# A nanobody against virulence-associated protein E

The target was virulence-associated protein E from Lachnospiraceae.

Target sequence: MPEDTKAGMIQAFLDSHPGDTVCSKQLYKEALNHAFDEPKQWEIREINEIMNQCVTGWNYFSNPRMFAGYGRQKGWERENARTEPATDSGNGTEKIP

Starting nanobody, numbered sequentially along its chain: QVQLVETGGGLVQAGGSLRLSCVASGGTDSIIVVGWFRQAPGKERDFVAGINWRYGNTYYQDSVKGRFTISRDNAKNTVYLQMNSLKPEDTAVYYCKAAVADDEDGGSISSVWGRGTLVTVSS

Predicted complex (target, then binder):
Amino acid sequence: MPEDTKAGMIQAFLDSHPGDTVCSKQLYKEALNHAFDEPKQWEIREINEIMNQCVTGWNYFSNPRMFAGYGRQKGWERENARTEPATDSGNGTEKIP
Amino acid sequence: QVQLVETGGGLVQAGGSLRLSCVASGGTDSIIVVGWFRQAPGKERDFVAGINWRYGNTYYQDSVKGRFTISRDNAKNTVYLQMNSLKPEDTAVYYCKAAVADDEDGGSISSVWGRGTLVTVSS
């Protein structure tokens, strides 16, 4: 994805993100460079669509988890964080950024 | 409880440089992003530059890219704005702002402003 689009910016952020979870508020403020703005509903929907349609390797979860600075949020987790039995990389990290 | 204090403003000739400092205190572990804004006379307060407190990523308004640099010194809880090649249109009161996490009420984010520091660029 081109890094100049919203999808490209989100993918670049995810590629460098050290944690195994993200939420829409975090992506808005930290991936799309809107740290001092509050997202409107349609902006959150746009991020959700990008995560569901353009990003692979991340699975949606609907049971809220704690995100430091963002509270309890639905979001996405890395697909392999829980399914690779030979490694425990990234497990249990939703509380800490 | 986060508090921000700006210093470094003053009078400078066009083409000159200034470095602004924003010192953060009180609960600084809760800071997510720190940014600089400026307000010229008769204008709204406009974003200038920001830095992610945790990851160090930086963000700039197009009009200052290449001239201004935002940076941080975590040991001093300080964010800097190095302003080079200053122009008269950079004249403004510069404000530091922090986006601060409040995990006690379910993850609210609040803003804290500094008092501002005046930068005057003369021709």
């Amino acid at each position: 994805m081109p890094e100049d689009t919203k999808a490209g910016m989100i993918q670049a952020f995810l590629d460098s993100h050290p944690g195994d979870t993200v939420c829409s508020k975090q992506l808005y403020k930290e991936a799309l460079n809107h740290a001092f703005d509050e997202p409107k509903q349609w902006e959150i929907r746009e991020i959700n669509e990008i995560m569901n349609q353009c990003v692979t390797g991340w699975n949606y979860f609907s049971n809220p988890r704690m995100f430091a600075g963002y509270g309890r949020q639905k979001g996405w987790e890395r697909e392999n964080a829980r399914t690779e039995p030979a490694t425990d990389s990234g497990n249990g990290t939703e509380k800490i950024p | 409880q986060v508090q921000l204090v700006e210093t470094g403003g003053g009078l400078v000739q066009a083409g000159g440089s200034l470095r602004l400092s924003c010192v953060a205190s009180g609960g600084t572990d809760s800071i997510i992003v720190v940014g600089w804004f400026r307000q010229a006379p008769g204008k709204e307060r406009d974003f200038v530059a920001g830095i992610n407190w945790r990851y160090g990523n930086t963000y700039y308004q197009d009009s200052v890219k290449g001239r201004f640099t935002i940076s941080r010194d975590n040991a001093k809880n300080t964010v800097y704005l190095q302003m080079n090649s200053l122009k008269p249109e950079d004249t403004a009161v510069y404000y530091c702002k922090a986006a601060v996490a409040d995990d006690e009420d379910g993850g609210s984010i609040s803003s804290v402003w500094g008092r501002g520091t005046l930068v005057t660029v003369s021709s």

All structures and binding effects here were computed rather than measured, and the predictions may be mistaken.

## K97T + G106D

The starting nanobody was the first template, the design to which changes were made and compared. In its CDR3, K97 lay against target F36, and G106 grazed target Y70, G71 and R72. Predicted binding was essentially unchanged, and the template stayed. T97 still met F36, suggesting that this contact did not require a positive charge; D106 only brushed G71.

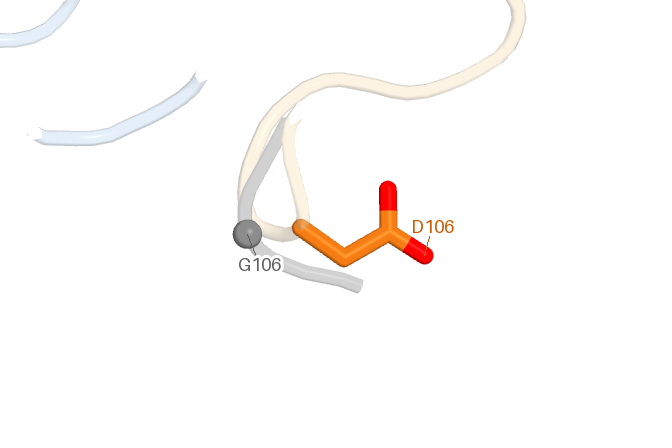
G106D, with the old side chain in gray and the new in orange; target residues, blue in these close-ups, are too distant to appear. The close-ups each come from a single predicted structure, whose polar contacts are dashed; only those that persist from model to model count as bonds in the text.

## A101Q + G107S

Both CDR3 residues skimmed target G69, and G107 also reached Y70 and G71. The candidate was a poorer predicted binder and was dropped. It could not be placed reliably on the target, so crowding by either larger side chain remained a conjecture.

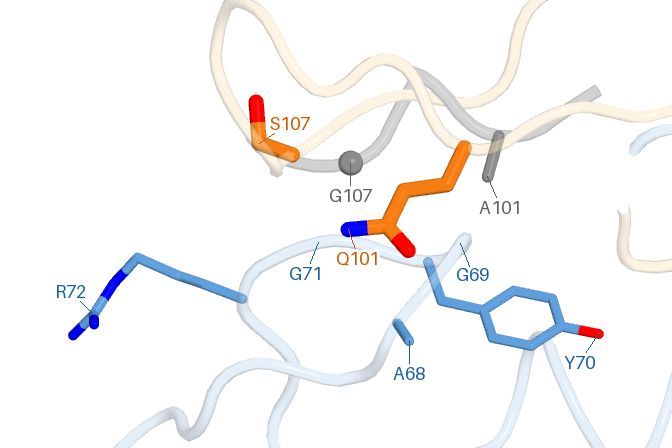
A101Q + G107S beside target A68 through R72.

## N52H + S108T

N52 in CDR2 hydrogen-bonded to target E30, while S108 in CDR3 lightly touched target G69. The pair was predicted to be harmful and was not kept. No dependable pose emerged, though a histidine ring might have been unable to match the amide's bonding geometry.

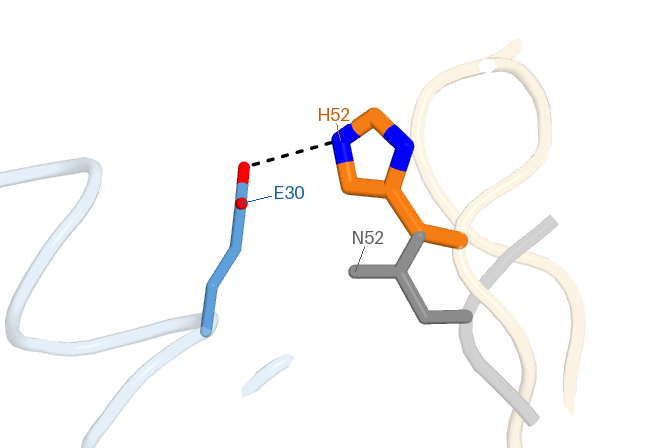
N52H beside target E30.

## V34I + R54Y

V34 in CDR1 had marginal contact with target F36, and R54 in CDR2 formed a salt bridge with target E30. Predicted binding was reduced, and the template stood. The pose was uncertain, but uncharged tyrosine cannot form a salt bridge, a plausible contributor to the loss.

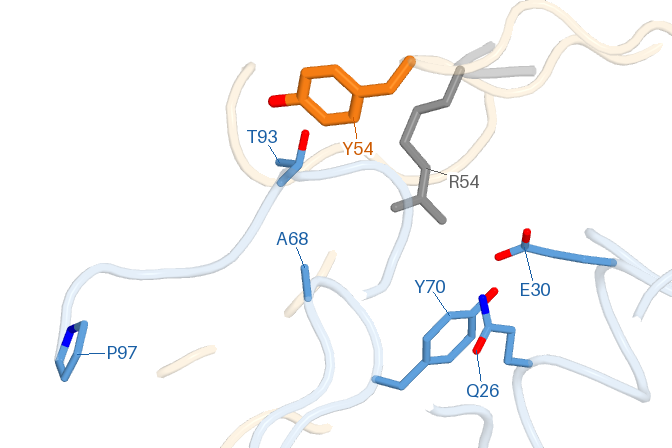
R54Y with target residues including Q26, E30, A68 and Y70.

## V33W + D103I

V33 in CDR1 rested on target A35 and F36; D103 in CDR3 hydrogen-bonded to the backbone of target G69. This candidate was predicted to bind more weakly and was set aside. Without a trustworthy pose, either tryptophan's bulk or isoleucine's lack of a polar group could have been responsible.

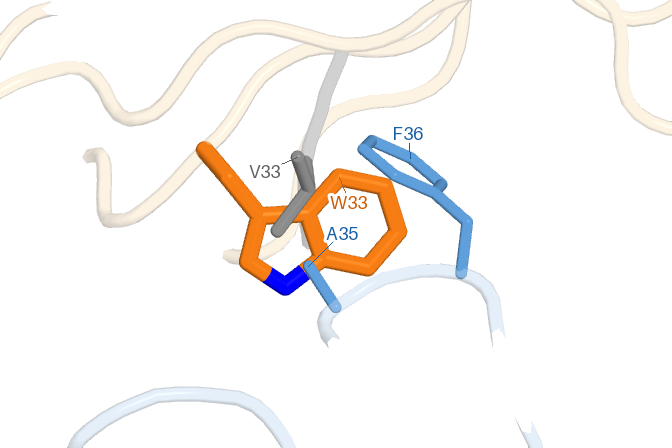
V33W beside target A35 and F36.

## N52R + K97Y

These changes replaced the binder's N52, bonded to target E30, and K97, which lay on target F36. The result was a poorer predicted binder, also discarded. Its placement was unclear. Arginine near glutamate and tyrosine near phenylalanine are attractive pairings in principle, but either may have lacked room.

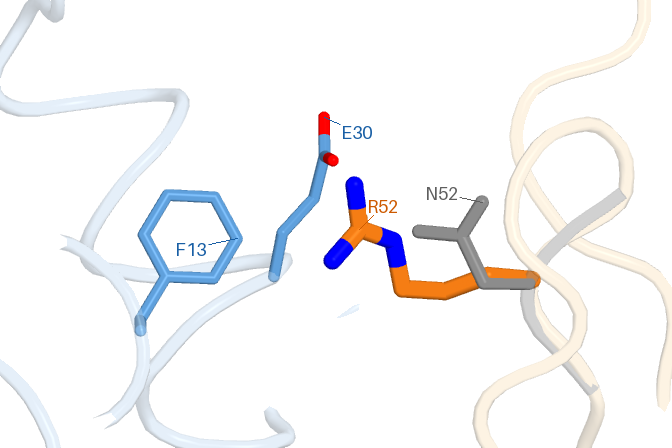
N52R laid onto the template's pose, with target F13 and E30.

## V34L + K97P

The binder's V34 grazed target F36, and K97 packed against the same ring. Predicted binding was improved, and the candidate became the template. P97 kept the F36 contact, whereas L34 had no persistent partner. Elsewhere, binder N57 gained a hydrogen bond to target S16, and binder A99 met target A35. A small adjustment of the loops may have helped, but neither change could be credited alone.

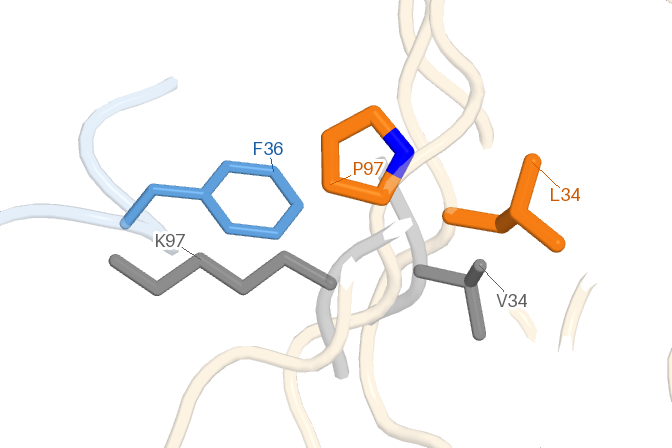
V34L + K97P near target F36.

## S108E

The binder's S108 had only glancing contact with target G69. Glutamate was predicted to be harmful, so serine stayed. E108 touched G69 just as lightly, leaving the loss unexplained by contacts; a charge with no partner may have been a liability.

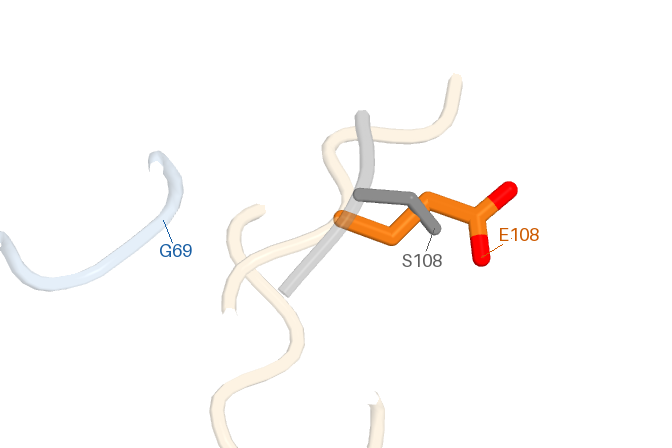
S108E beside target G69.

## G106S + I109L

In this template, binder G106 shared a backbone hydrogen bond with target G71, and I109 nestled against target K29, G69 and Y70. The pair was predicted to be harmless but was not adopted. L109 retained those neighbors, as suited a similar hydrophobic residue, while S106 lost steady contact. Binder Y55 and the G107 backbone gained hydrogen bonds to target H17 and K25, respectively, perhaps offsetting the lost bonds from binder N57 to S16 and D103 to G69.

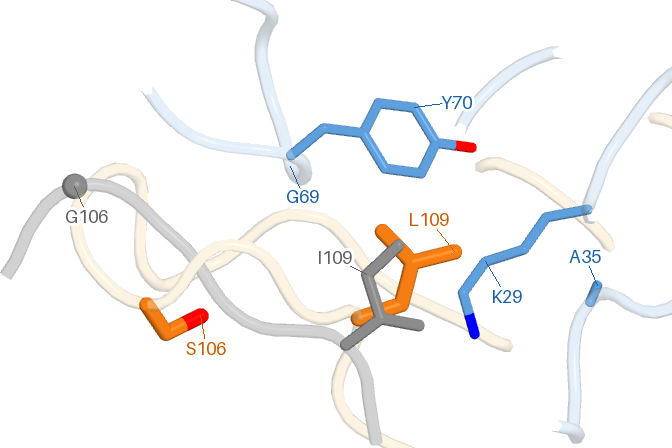
G106S + I109L with target K29, A35, G69 and Y70.

## N57S + P97W

N57 in CDR2 hydrogen-bonded to target S16, and binder P97 sat against target F36. The candidate was predicted to bind far more weakly and was abandoned. No credible pose was obtained. Serine may have been too short for the bond, or tryptophan too large beside F36.

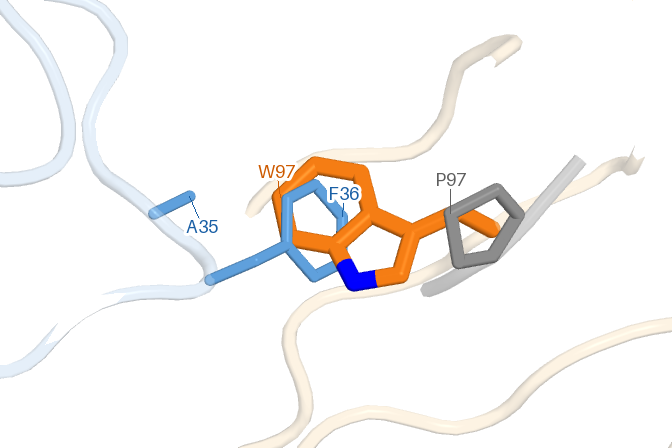
P97W laid onto the template's pose, with target A35 and F36.

## I32V + S111D

I32 in CDR1 leaned on target E30, while S111 in CDR3 brushed target F36. Predicted binding was sharply reduced, leaving the template in place. The pose was unresolved; lost packing and a charge introduced near an aromatic ring were both possible causes.

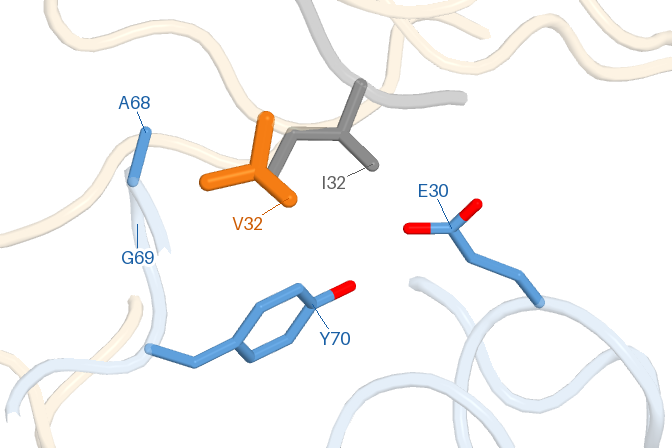
I32V with target E30, A68, G69 and Y70.

## P97L

The binder's P97 lay against target F36. Leucine made a poorer predicted binder and was not retained. It still packed on F36, but binder D103 lost its hydrogen bond to the target G69 backbone. The change may therefore have disturbed CDR3 farther along the loop.

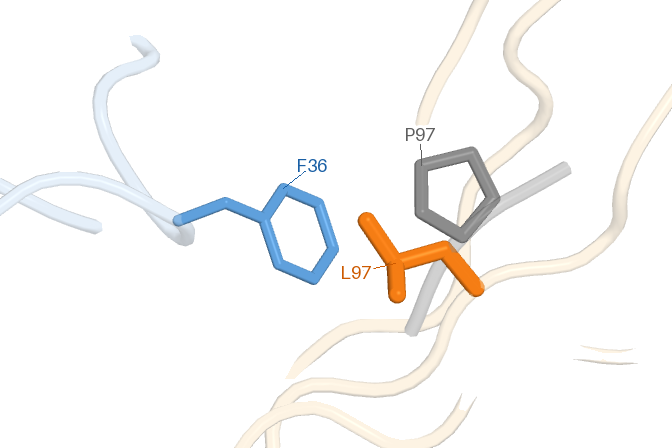
P97L beside target F36.

## V33A + L34V

In CDR1, V33 packed against target A35, while L34 had no lasting target contact. This candidate, which restored the original V34, was predicted to bind more tightly and became the template. A33 lightly touched A35 and F36, and V34 grazed F36. Binder N52 exchanged its earlier bond to target E30 for bonds to the E30 backbone and target N33. Binder Y55 settled against target S16, to which N57 no longer bonded. The smaller side chains may have let CDR2 seat differently.

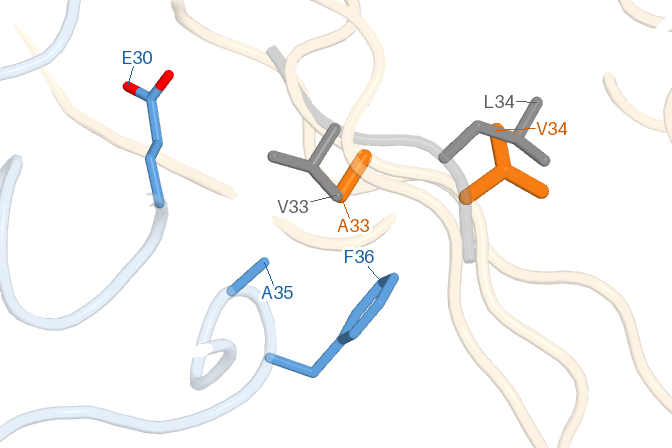
V33A + L34V with target E30, A35 and F36.

## G35V + A101H

G35 in CDR1 skimmed target F36, and binder A101 skimmed target A68 and G69. Predicted binding was reduced, so neither change was kept. Yet both new residues packed more fully on those partners, and binder S111 also closed on F36. The contacts did not explain the loss.

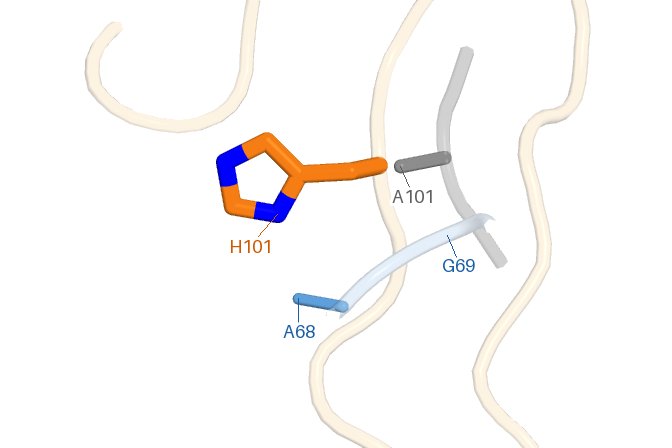
A101H beside target A68 and G69.

## Y59N + I109E

Y59 in CDR2 rested on target N33. Binder I109 packed against target K29, G69 and Y70 and shared a backbone hydrogen bond with G69. The candidate was a much poorer predicted binder and was dropped. The pose shifted: N59 still met N33, but E109 lost steady contact. Binder N52 and S108 lost their bonds to N33 and G69, respectively, while binder I32 reached Y70. Glutamate probably suited this packing site poorly despite the nearby lysine, although Y59N may have contributed.

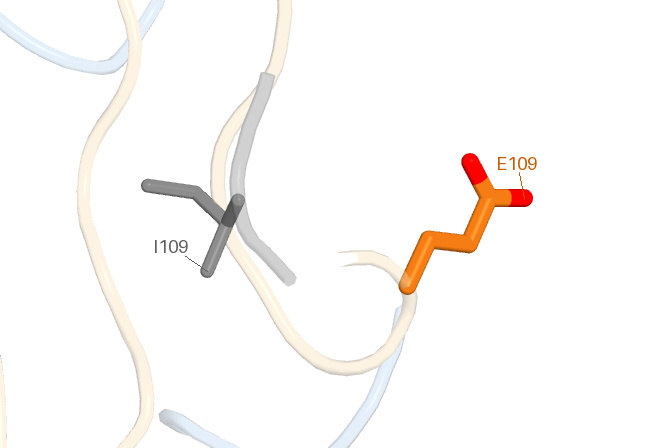
I109E with the old binder laid onto the new pose, and no target residue close enough to draw.

## A98I + S108D

In CDR3, A98 grazed target F36, and S108 shared a backbone hydrogen bond with target G69. The pair was predicted to be harmful, and the template stood. I98 gained no firmer contact, and D108 merely brushed G69. Binder Y55 and A99 also came away from target S16 and A35, respectively. Together with S108E, this suggested that acidic residues fitted poorly at 108.

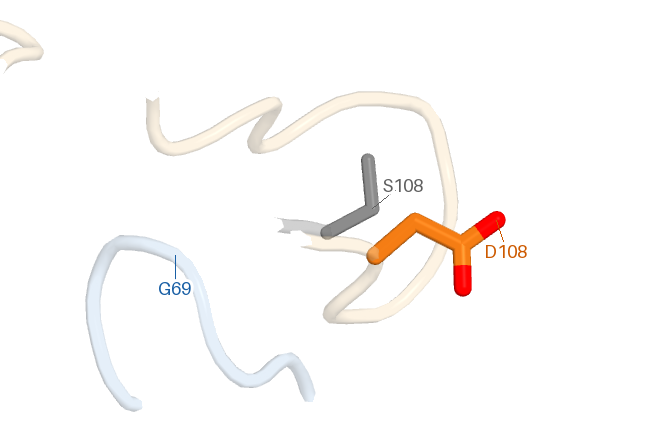
S108D beside target G69.

## P97K

The binder's P97 still packed against target F36. Restoring lysine gave a better predicted binder, which became the template. K97 kept the contact, presumably through its hydrocarbon stem. Framework F47 joined it on F36, and binder N57 bonded to the target E30 backbone, while Y55 left target S16 and I109 lost its backbone bond to target G69. Proline's earlier success had come alongside V33 and L34, so the preference at 97 may have depended on its neighbors.

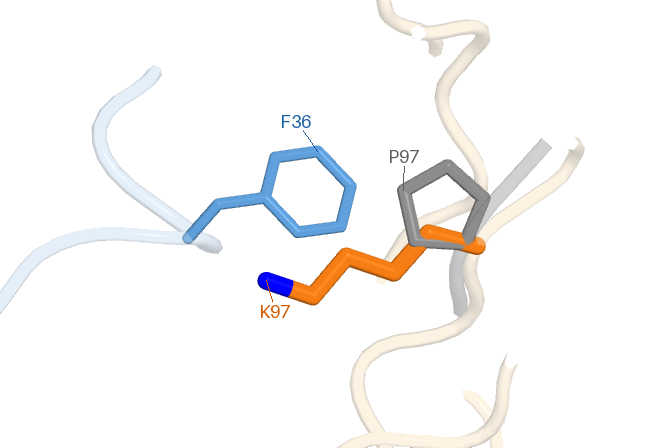
P97K beside target F36.

## The resulting design

The best design overall was the P97K candidate: QVQLVETGGGLVQAGGSLRLSCVASGGTDSIIAVGWFRQAPGKERDFVAGINWRYGNTYYQDSVKGRFTISRDNAKNTVYLQMNSLKPEDTAVYYCKAAVADDEDGGSISSVWGRGTLVTVSS

With positions 34 and 97 restored, it differed from the start only by V33A. That single change was predicted to make binding far tighter, although the modelled interface was only moderately certain.

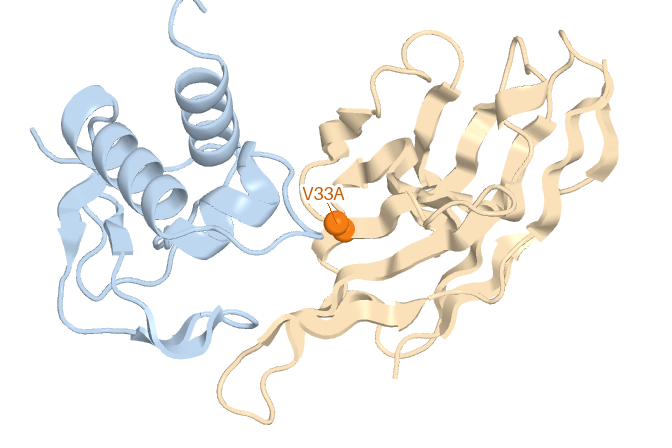
The final complex, with the target in pale blue, the binder in pale orange and the changed side chain as orange spheres.

## What the target favored

The predictions favored enclosing target F36 with a small A33, aromatic F37 and F47, the stem of K97, and A99. Leucine at 97 was unfavorable, as were candidates carrying large aromatics at 33 or 97.

Around target E30 and N33, they favored the amides of binder N52 and N57, a positive R54 for the salt bridge, and Y59 for packing. Binder Y55 covered target F13, H17 and P18.

At target G69, the favored design offered backbone hydrogen bonds through D103's side chain and S108's main chain, with hydrophobic I109 against target K29, G69 and Y70; leucine appeared tolerable there. Most of these preferences rested on paired changes or modelled contacts. Overall, the predictions argued against acidic residues at 108, 109 and 111, and against adding bulk merely to gain contact.